Our starting design is a minibinder of 63 residues, with two helices that lie against a mostly helical surface. That surface belongs to our target, a SiaC family regulatory phosphoprotein domain-containing protein from unclassified Flavobacteriales, though the sequence may be only one domain of it.

The target: MDKFEIKEDTNTPLVLINFKTGNIKLIGSSTHSKPEEFYPTILKMLKKYFEDPAKSTKVLIDLDYYNDTSFNYIFQLVELIVGLEKFNRTQLNLEWYCHPEDRGILDDIKMISYQLQYPIKVLTYELVG

The starting binder: QDLAGLSPAERAEVSKQSRLRKFRMFHGSLSRQLGASSSTRERAALKKAMGQLEALRAEIVPE

The predicted pose of the binder on its target:
């Protein structure tokens, strides 16, 4: 398997895990009423990536919105990703893009960073009105 | 958790309560880990993380 991909849909984000290049992406919105039908497969594929990770891993997270139940799964994904660097299995570059005005997502990122003791790189979009 | 039809003030309150629930979840988890830990280095890291969360909570609900 060279890559695992789920196309972006109305209620679910785009997901990419490229096993050869180490590119991992989570892009869009997560408003699915039953996230337990979406995220466990992604967690399984991410754990498979863990078995033989690329030399460098680039993770891009760019979420417009997610409901609280999706947040629980997103945290589990981030926890696994941070674990990759903890065991020196890959050179990790984890970037989370966020609007600077989104205090909800910014605070979520801070809480995850504190919980994991890992300073997640937050990149903000410049707004041109 | 339907935000349709909410005023800006109502949306801000929903967001605040969501963040406070997440704070309680993470802080509780760290507190339980601290209670089970006998490692000096691990306990120091857990106390640091709990302090960071407490400072963030104060920003969410200033007193």
């Amino acid at each position: 398997m060279d890559k695992f991909e789920i196309k972006e849909d109305t209620n679910t984000p785009l997901v990419l895990i490229n096993f050869k290049t180490g590119n991992i992406k989570l892009i869009g919105s997560s408003t699915h009423s039953k996230p337990e039908e979406f995220y466990p497969t992604i967690l399984k594929m991410l754990k498979k990536y863990f078995e033989d990770p690329a030399k460098s891993t680039k993770v891009l997270i760019d979420l417009d919105y997610y409901n609280d139940t999706s947040f629980n799964y997103i945290f589990q994904l981030v926890e696994l990703i941070v674990g990759l660097e903890k065991f020196n299995r890959t050179q990790l570059n984890l970037e989370w893009y966020c609007h600077p005005e989104d205090r909800g997502i910014l605070d979520d990122i801070k809480m995850i960073s504190y919980q994991l003791q890992y300073p997640i790189k937050v990149l903000t979009y410049e707004l041109v009105g | 958790q339907d935000l349709a039809g909410l005023s800006p003030a109502e949306r801000a309150e929903v967001s605040k309560q969501s963040r406070l629930r997440k704070f309680r979840m993470f802080h509780g988890s760290l507190s339980r880990q601290l209670g089970a830990s006998s490692s000096t280095r691990e306990r120091a890291a857990l106390k640091k993380a709990m302090g960071q969360l407490e400072a963030l909570r104060a920003e969410i609900v200033p007193e």

Every structure and every effect on binding here is computed, and none is measured.

Along the binder's first helix, Ser18, Arg19, Arg21 and Lys22 meet an acidic patch made of the target's Asp68, Asp107 and Asp108. Further along, binder Phe26 rests among target Phe71, Phe75, Met111 and Gln115. From the second helix, Gln52, Leu53 and Leu56 gather around the target's Tyr114. We compare each step with the baseline, meaning the best design so far.

We begin with R19Y. The binder's Arg19 forms a salt bridge with target Asp107 and lies against Gly104 and Met111, close to the like charge of Arg103. The prediction: a worse binder. Tyrosine keeps only the Met111 contact. Elsewhere, binder Phe26 gains target Ile112 and binder Ile60 gains Asp107, while Leu56 loses Met111. Giving up the salt bridge probably costs more than escaping Arg103 saves.

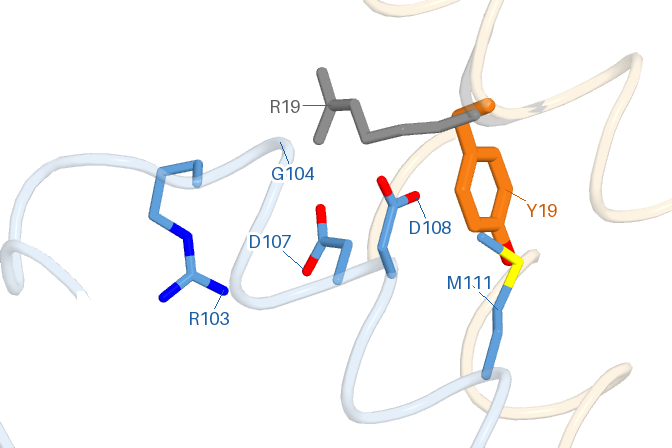
R19Y beside target Arg103, Asp107 and Met111, with the old side chain gray, the new one orange and the target's residues blue. Throughout, dashed lines are the polar contacts of just the one model drawn; only those that persist from model to model count as bonds in the text.

Next is L56Y, on the second helix, where the leucine sits among target Asp107, Lys110, Met111 and Tyr114. In the model, this seems to hurt binding badly. The variant has no reliable placement on the target, so we have no new contacts to inspect. Perhaps a space that suits leucine cannot take a long, rigid ring.

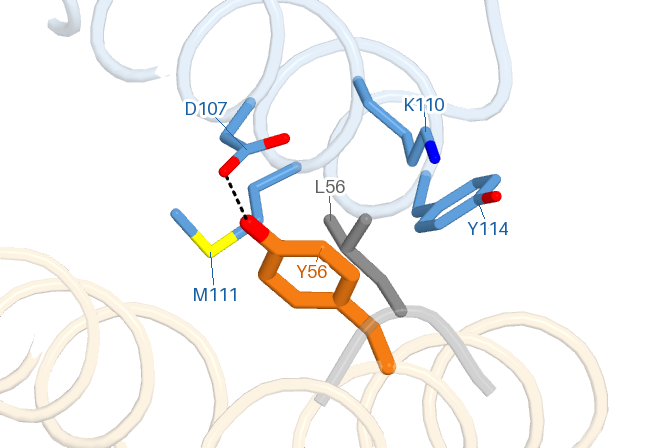
L56Y with target Asp107, Lys110, Met111 and Tyr114.

Back on the first helix, S18D replaces a serine that hydrogen-bonds to target Asp68. Assuming the binder acquires it, we expect a less stable complex. The new aspartate puts a negative charge beside Asp68, and binder Lys22 also loses its salt bridge to that residue. Repulsion is the likely cause, and its effect appears to reach a turn along the helix.

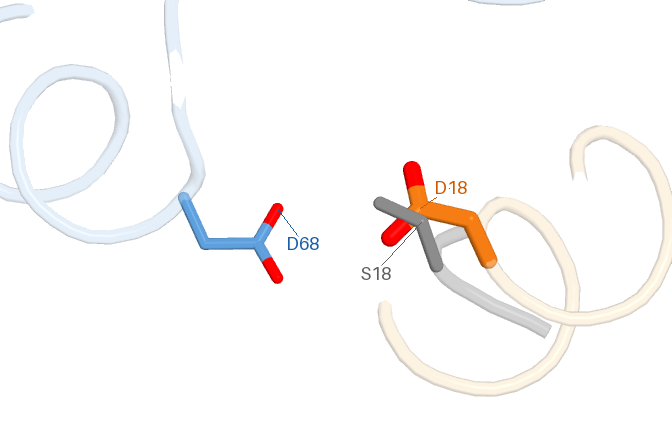
S18D with target Asp68.

Now we take Q1R, A45S, A49E and L53M together. Binder Gln1 has no lasting contact, Ala45 grazes target Gln117, Ala49 grazes Tyr114 and Gln117, and Leu53 presses against Met111 and Tyr114. The computed result: a much worse binder, with no dependable bound structure. Leu53 has the most packing to lose, but we cannot separate its mutation from the others.

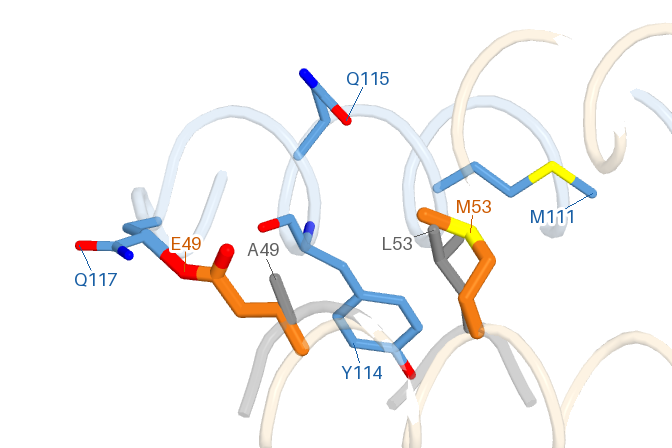
L53M and A49E with target Met111, Tyr114, Gln115 and Gln117.

The following step is F26I, at the binder ring nestled among target Phe71, Phe75, Met111 and Gln115. This seems to do great harm to predicted binding, and the model can no longer settle on a pose. Isoleucine is hydrophobic too, but it is shorter and branches near the backbone. It probably cannot fill the space as a flat ring does.

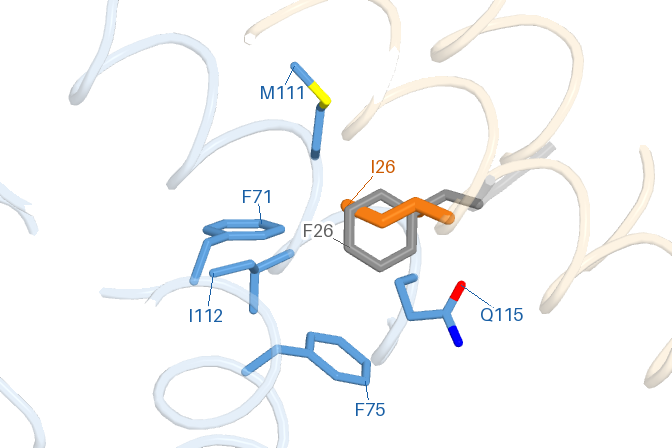
F26I with target Phe71, Phe75, Met111, Ile112 and Gln115.

Then come R19E, M25T, L30H and L56H. Binder Arg19 pairs with target Asp107, Met25 brushes Phe71 and Asn72, Leu30 leans on Gln115, and Leu56 lies between Asp107 and Tyr114. With these mutations, the complex is predicted to be far less stable, and its geometry is uncertain. Glutamate would face Asp107 with the same charge, and the histidines would make greasy contacts more polar. Any of these could contribute.

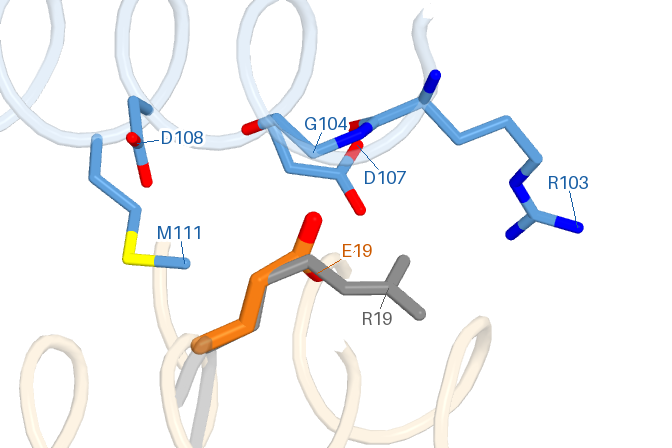
R19E, laid onto the baseline's pose, with target Arg103, Asp107, Asp108 and Met111.

Our next step combines Q1M, R19L, Q52M and L56I. Besides the binder's free Gln1, its salt-bridging Arg19 and its packed Leu56, this alters Gln52, which rests on target Tyr114 and hydrogen-bonds to Gln117. The prediction: a far worse binder, for which no convincing complex emerges. Leucine cannot pair with Asp107, which fits what we saw with tyrosine at position 19, although the loss belongs to the whole set.

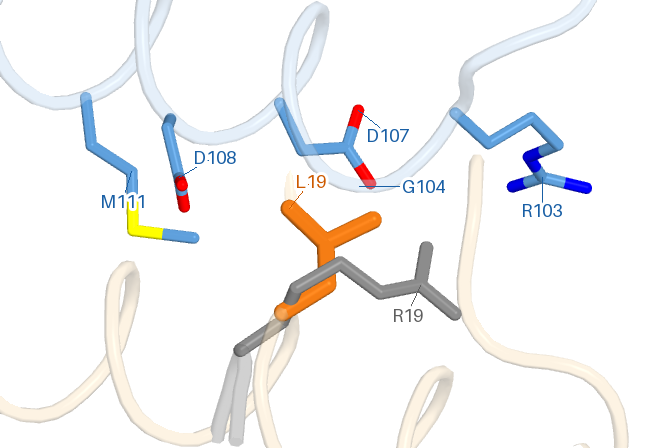
R19L, laid onto the baseline's pose, with target Arg103, Asp107, Asp108 and Met111.

Consider S15P, R19H, F26L and L53G. Binder Ser15 only skims target Gly104, while Arg19, Phe26 and Leu53 all touch Met111. Together they seem to hurt modelled binding severely, leaving no trustworthy pose. Proline and glycine both tend to destabilize helices, and the side chains around Met111 all shrink, so both folding and packing may suffer.

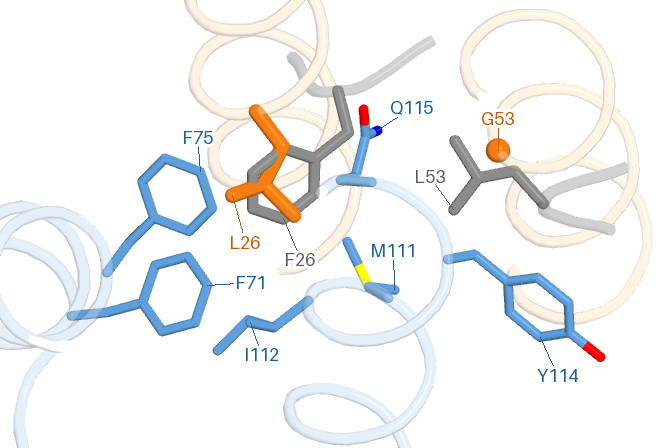
F26L and L53G with target Phe71, Phe75, Met111 and Tyr114.

We turn to K22M with Q52L. The binder's Lys22 bridges to both Asp68 and Asp108 of the target and runs along Phe71 and Met111, while Gln52 meets Tyr114 and Gln117. If the binder takes on this pair, the complex should be far less stable by our calculation, which cannot place it with confidence. Methionine has roughly lysine's reach without its charge. The missing salt bridges are a plausible cause, though the pair does not isolate them.

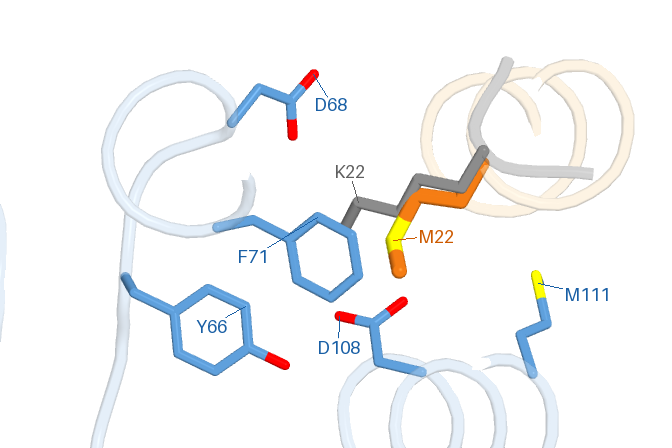
K22M, laid onto the baseline's pose, with target Asp68, Phe71, Asp108 and Met111.

Q52L appears again, now with M25Q, T40D and A45S. Binder Gln52 sits on target Tyr114, Met25 lightly meets Phe71 and Asn72, Ala45 just reaches Gln117, and Thr40 has no regular partner. The computed verdict: a much worse binder, without a well-defined position on the target. Most of these residues make only marginal contacts, which do not explain so large a loss.

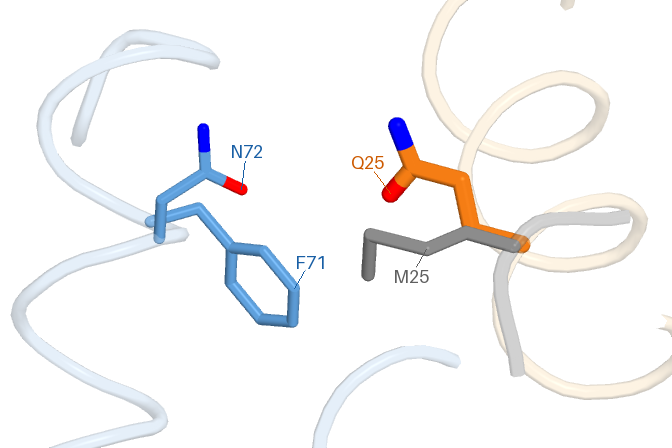
M25Q with target Phe71 and Asn72.

Next we have R24E and H27Y, at first-helix positions that make no sustained contact with the target. This pair seems to help predicted binding, and it becomes the baseline. Neither new residue engages the target, so contacts give us no explanation. Glutamate might stabilize a stretch of helix rich in positive charge, but that is a guess, and tyrosine could matter just as much.

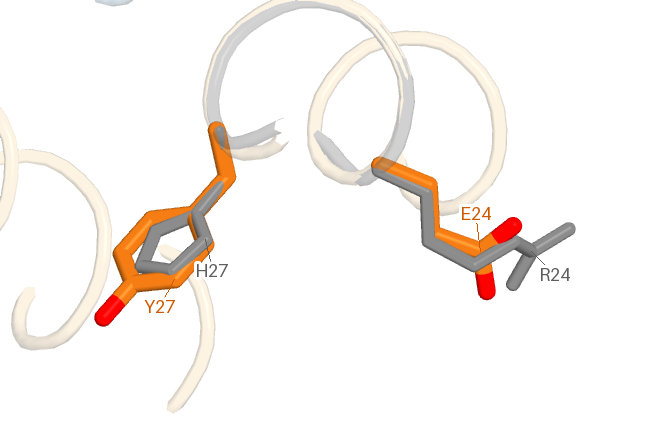
R24E and H27Y, with no target residue near enough to draw.

On that baseline we make P62A, at the end of the second helix, where the proline stands clear of the target. Assuming this mutation, the complex is expected to be more stable, and we carry it forward. Alanine stays clear as well, and the only new encounter is an unpromising one, binder Glu63 approaching target Asp107. The gain may come from the binder's own structure, since alanine suits a helix better than proline.

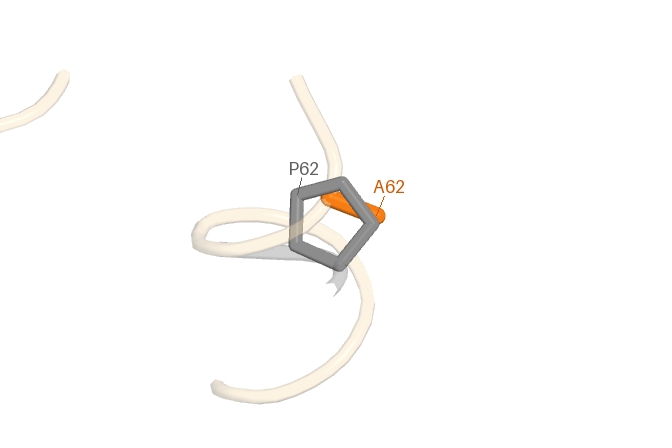
P62A, with no target residue close enough to show.

G35A changes a first-helix glycine that has no steady partner on the target. The prediction: essentially no change in binding. Alanine finds no partner either, and any help it gives the helix does not show. We keep the baseline, with its glycine.

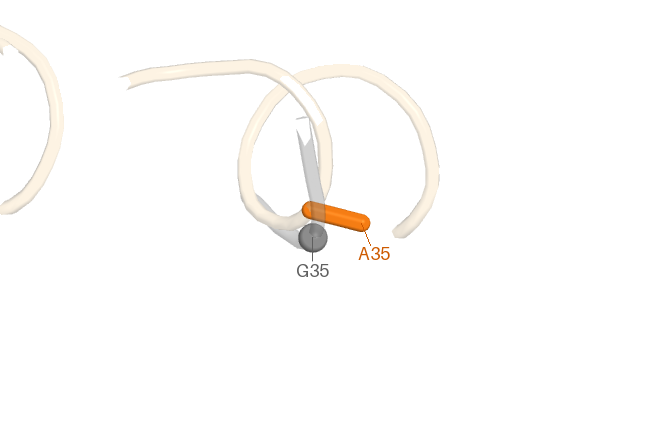
G35A, with no target residue within drawing range.

Now A45G, K48H, R57H and E59K arrive together on the second helix. Binder Ala45 grazes target Gln117 and Glu59 grazes Arg103, while Lys48 and Arg57 hold no contact. In the model, the set seems to help binding, and it becomes our baseline. Gly45 still skims Gln117, and the histidines and Lys59 do not engage the target. Binder Arg19, however, is no longer close to Arg103. Easing that repulsion may be the benefit, but no single mutation can claim it.

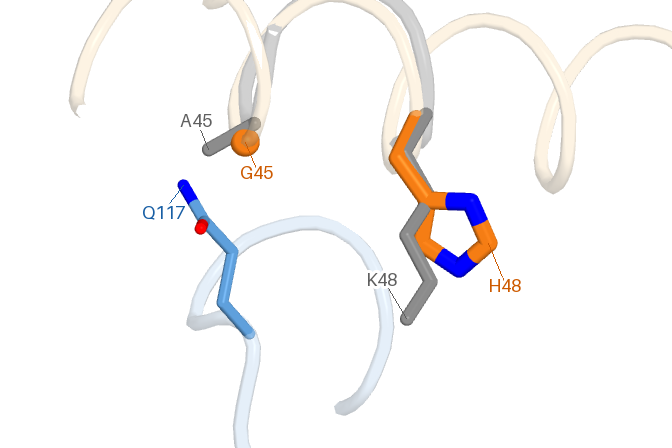
A45G and K48H with target Gln117.

We go on to S29D, S31K, G35A and Q52L. Binder Ser29 hydrogen-bonds to target Gln115, Ser31 and Gly35 are free of it, and Gln52 by now touches only Tyr114. Should the binder acquire these, the complex is predicted to be about as stable as before, so we leave them behind. Asp29 keeps the hydrogen bond, Leu52 keeps the packing, and Lys31 and Ala35 add no contact. Leucine is apparently tolerable at 52 in this setting, which cautions us against blaming it for the earlier losses.

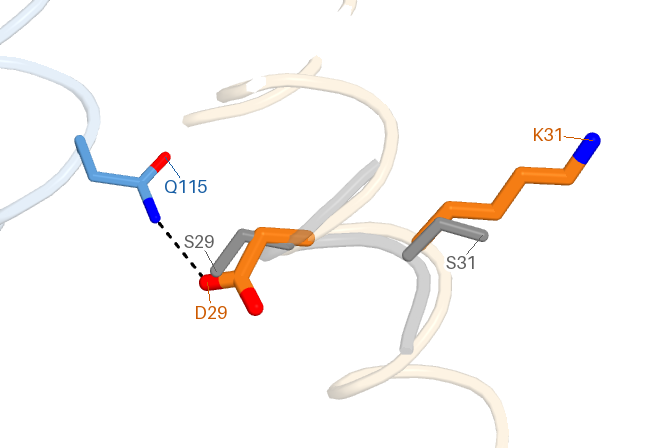
S29D and S31K with target Gln115.

Take K22Y with G45Q. In this baseline, binder Lys22 pairs with target Asp68 and Asp108 and lies against Phe71, while Gly45 just reaches Gln117. The computed outcome: a far worse binder, with no credible docked arrangement. Like methionine, tyrosine offers the aspartates no positive charge, and it adds bulk. Suspicion falls on position 22 again, though here too it changes in company.

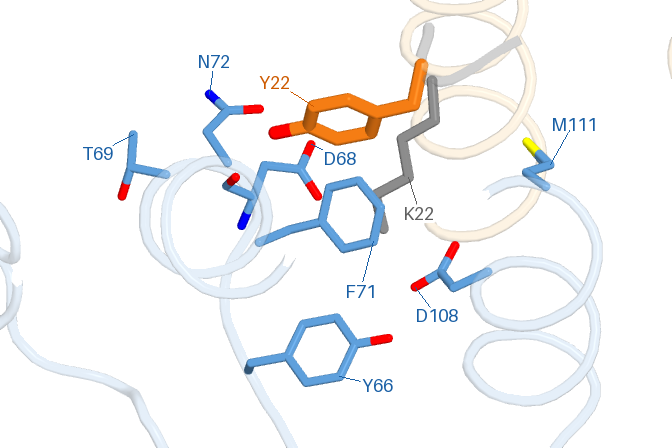
K22Y, laid onto the baseline's pose, with target Asp68, Phe71, Asp108 and Met111.

F26H brings us back to the binder's ring among target Phe71, Phe75, Met111 and Gln115. It seems to hurt predicted binding. Histidine keeps Phe75, Met111 and Gln115, adds Ile112 and hydrogen-bonds to Gln115, but it loses Phe71. Binder Phe23 picks up Met111, while Arg19 lets go of it and nears Arg103 again. A flat ring appears to preserve the pose better than isoleucine did, yet this smaller, polar one probably suits the greasy site less than phenylalanine.

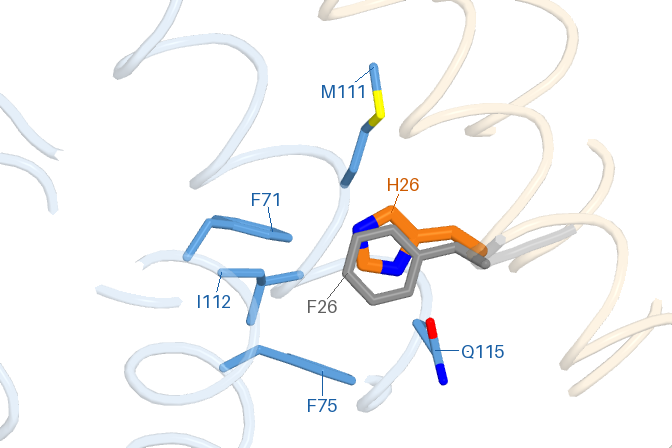
F26H with target Phe71, Phe75, Met111, Ile112 and Gln115.

Then we have F26W with L53Q, changing that same ring along with the binder leucine that lies on target Met111 and Tyr114. Given both, we expect a far less stable complex, and the model offers no firm pose. Tryptophan may be too large for its site, and glutamine too polar for leucine's. Either could be responsible.

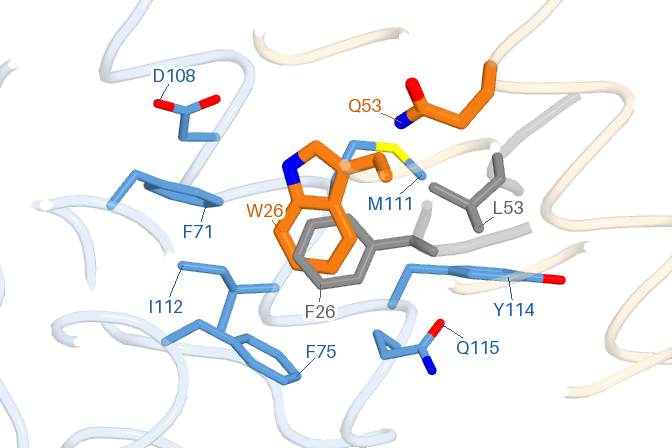
F26W and L53Q with target Phe71, Phe75, Met111 and Tyr114.

The best design overall therefore carries R24E, H27Y, A45G, K48H, R57H, E59K and P62A. It is predicted to bind far better than the start, with a confidently modelled interface that also has binder Leu3 resting on target Tyr65.

Its sequence: QDLAGLSPAERAEVSKQSRLRKFEMFYGSLSRQLGASSSTRERAGLKHAMGQLEALHAKIVAE

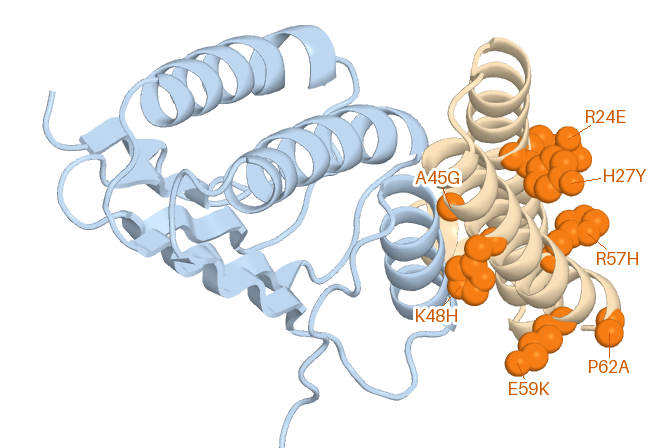
The final complex, with the target pale blue, the binder pale orange and the side chains that differ from the start as orange spheres.

So what does this target want? The predictions favor a binder that answers its acidic patch with positive charges and hydrogen bonds: Arg19 for target Asp107, Lys22 for Asp68 and Asp108, and Ser18 and Arg21 for Asp68. Beside that, they favor a close hydrophobic fit, with the binder's Phe26 against target Phe71, Phe75 and Met111, and Leu53 and Leu56 against Met111 and Tyr114. Single mutations support the choices at 18, 19, 26 and 56. The case for 22 and 53 rests on combined changes, and that for 21 on its contact alone.

They disfavor an acid next to Asp68, loss of the positive charges facing the aspartates, a smaller or more polar residue at 26, and a bulky aromatic at 56. The rim looks more forgiving, with serine or aspartate at 29 and glutamine or leucine at 52 giving similar results in one combination. Every predicted gain comes from positions that touch the target lightly or not at all. Even those can be risky, but the predictions favor exploring them while keeping the charged and hydrophobic core intact.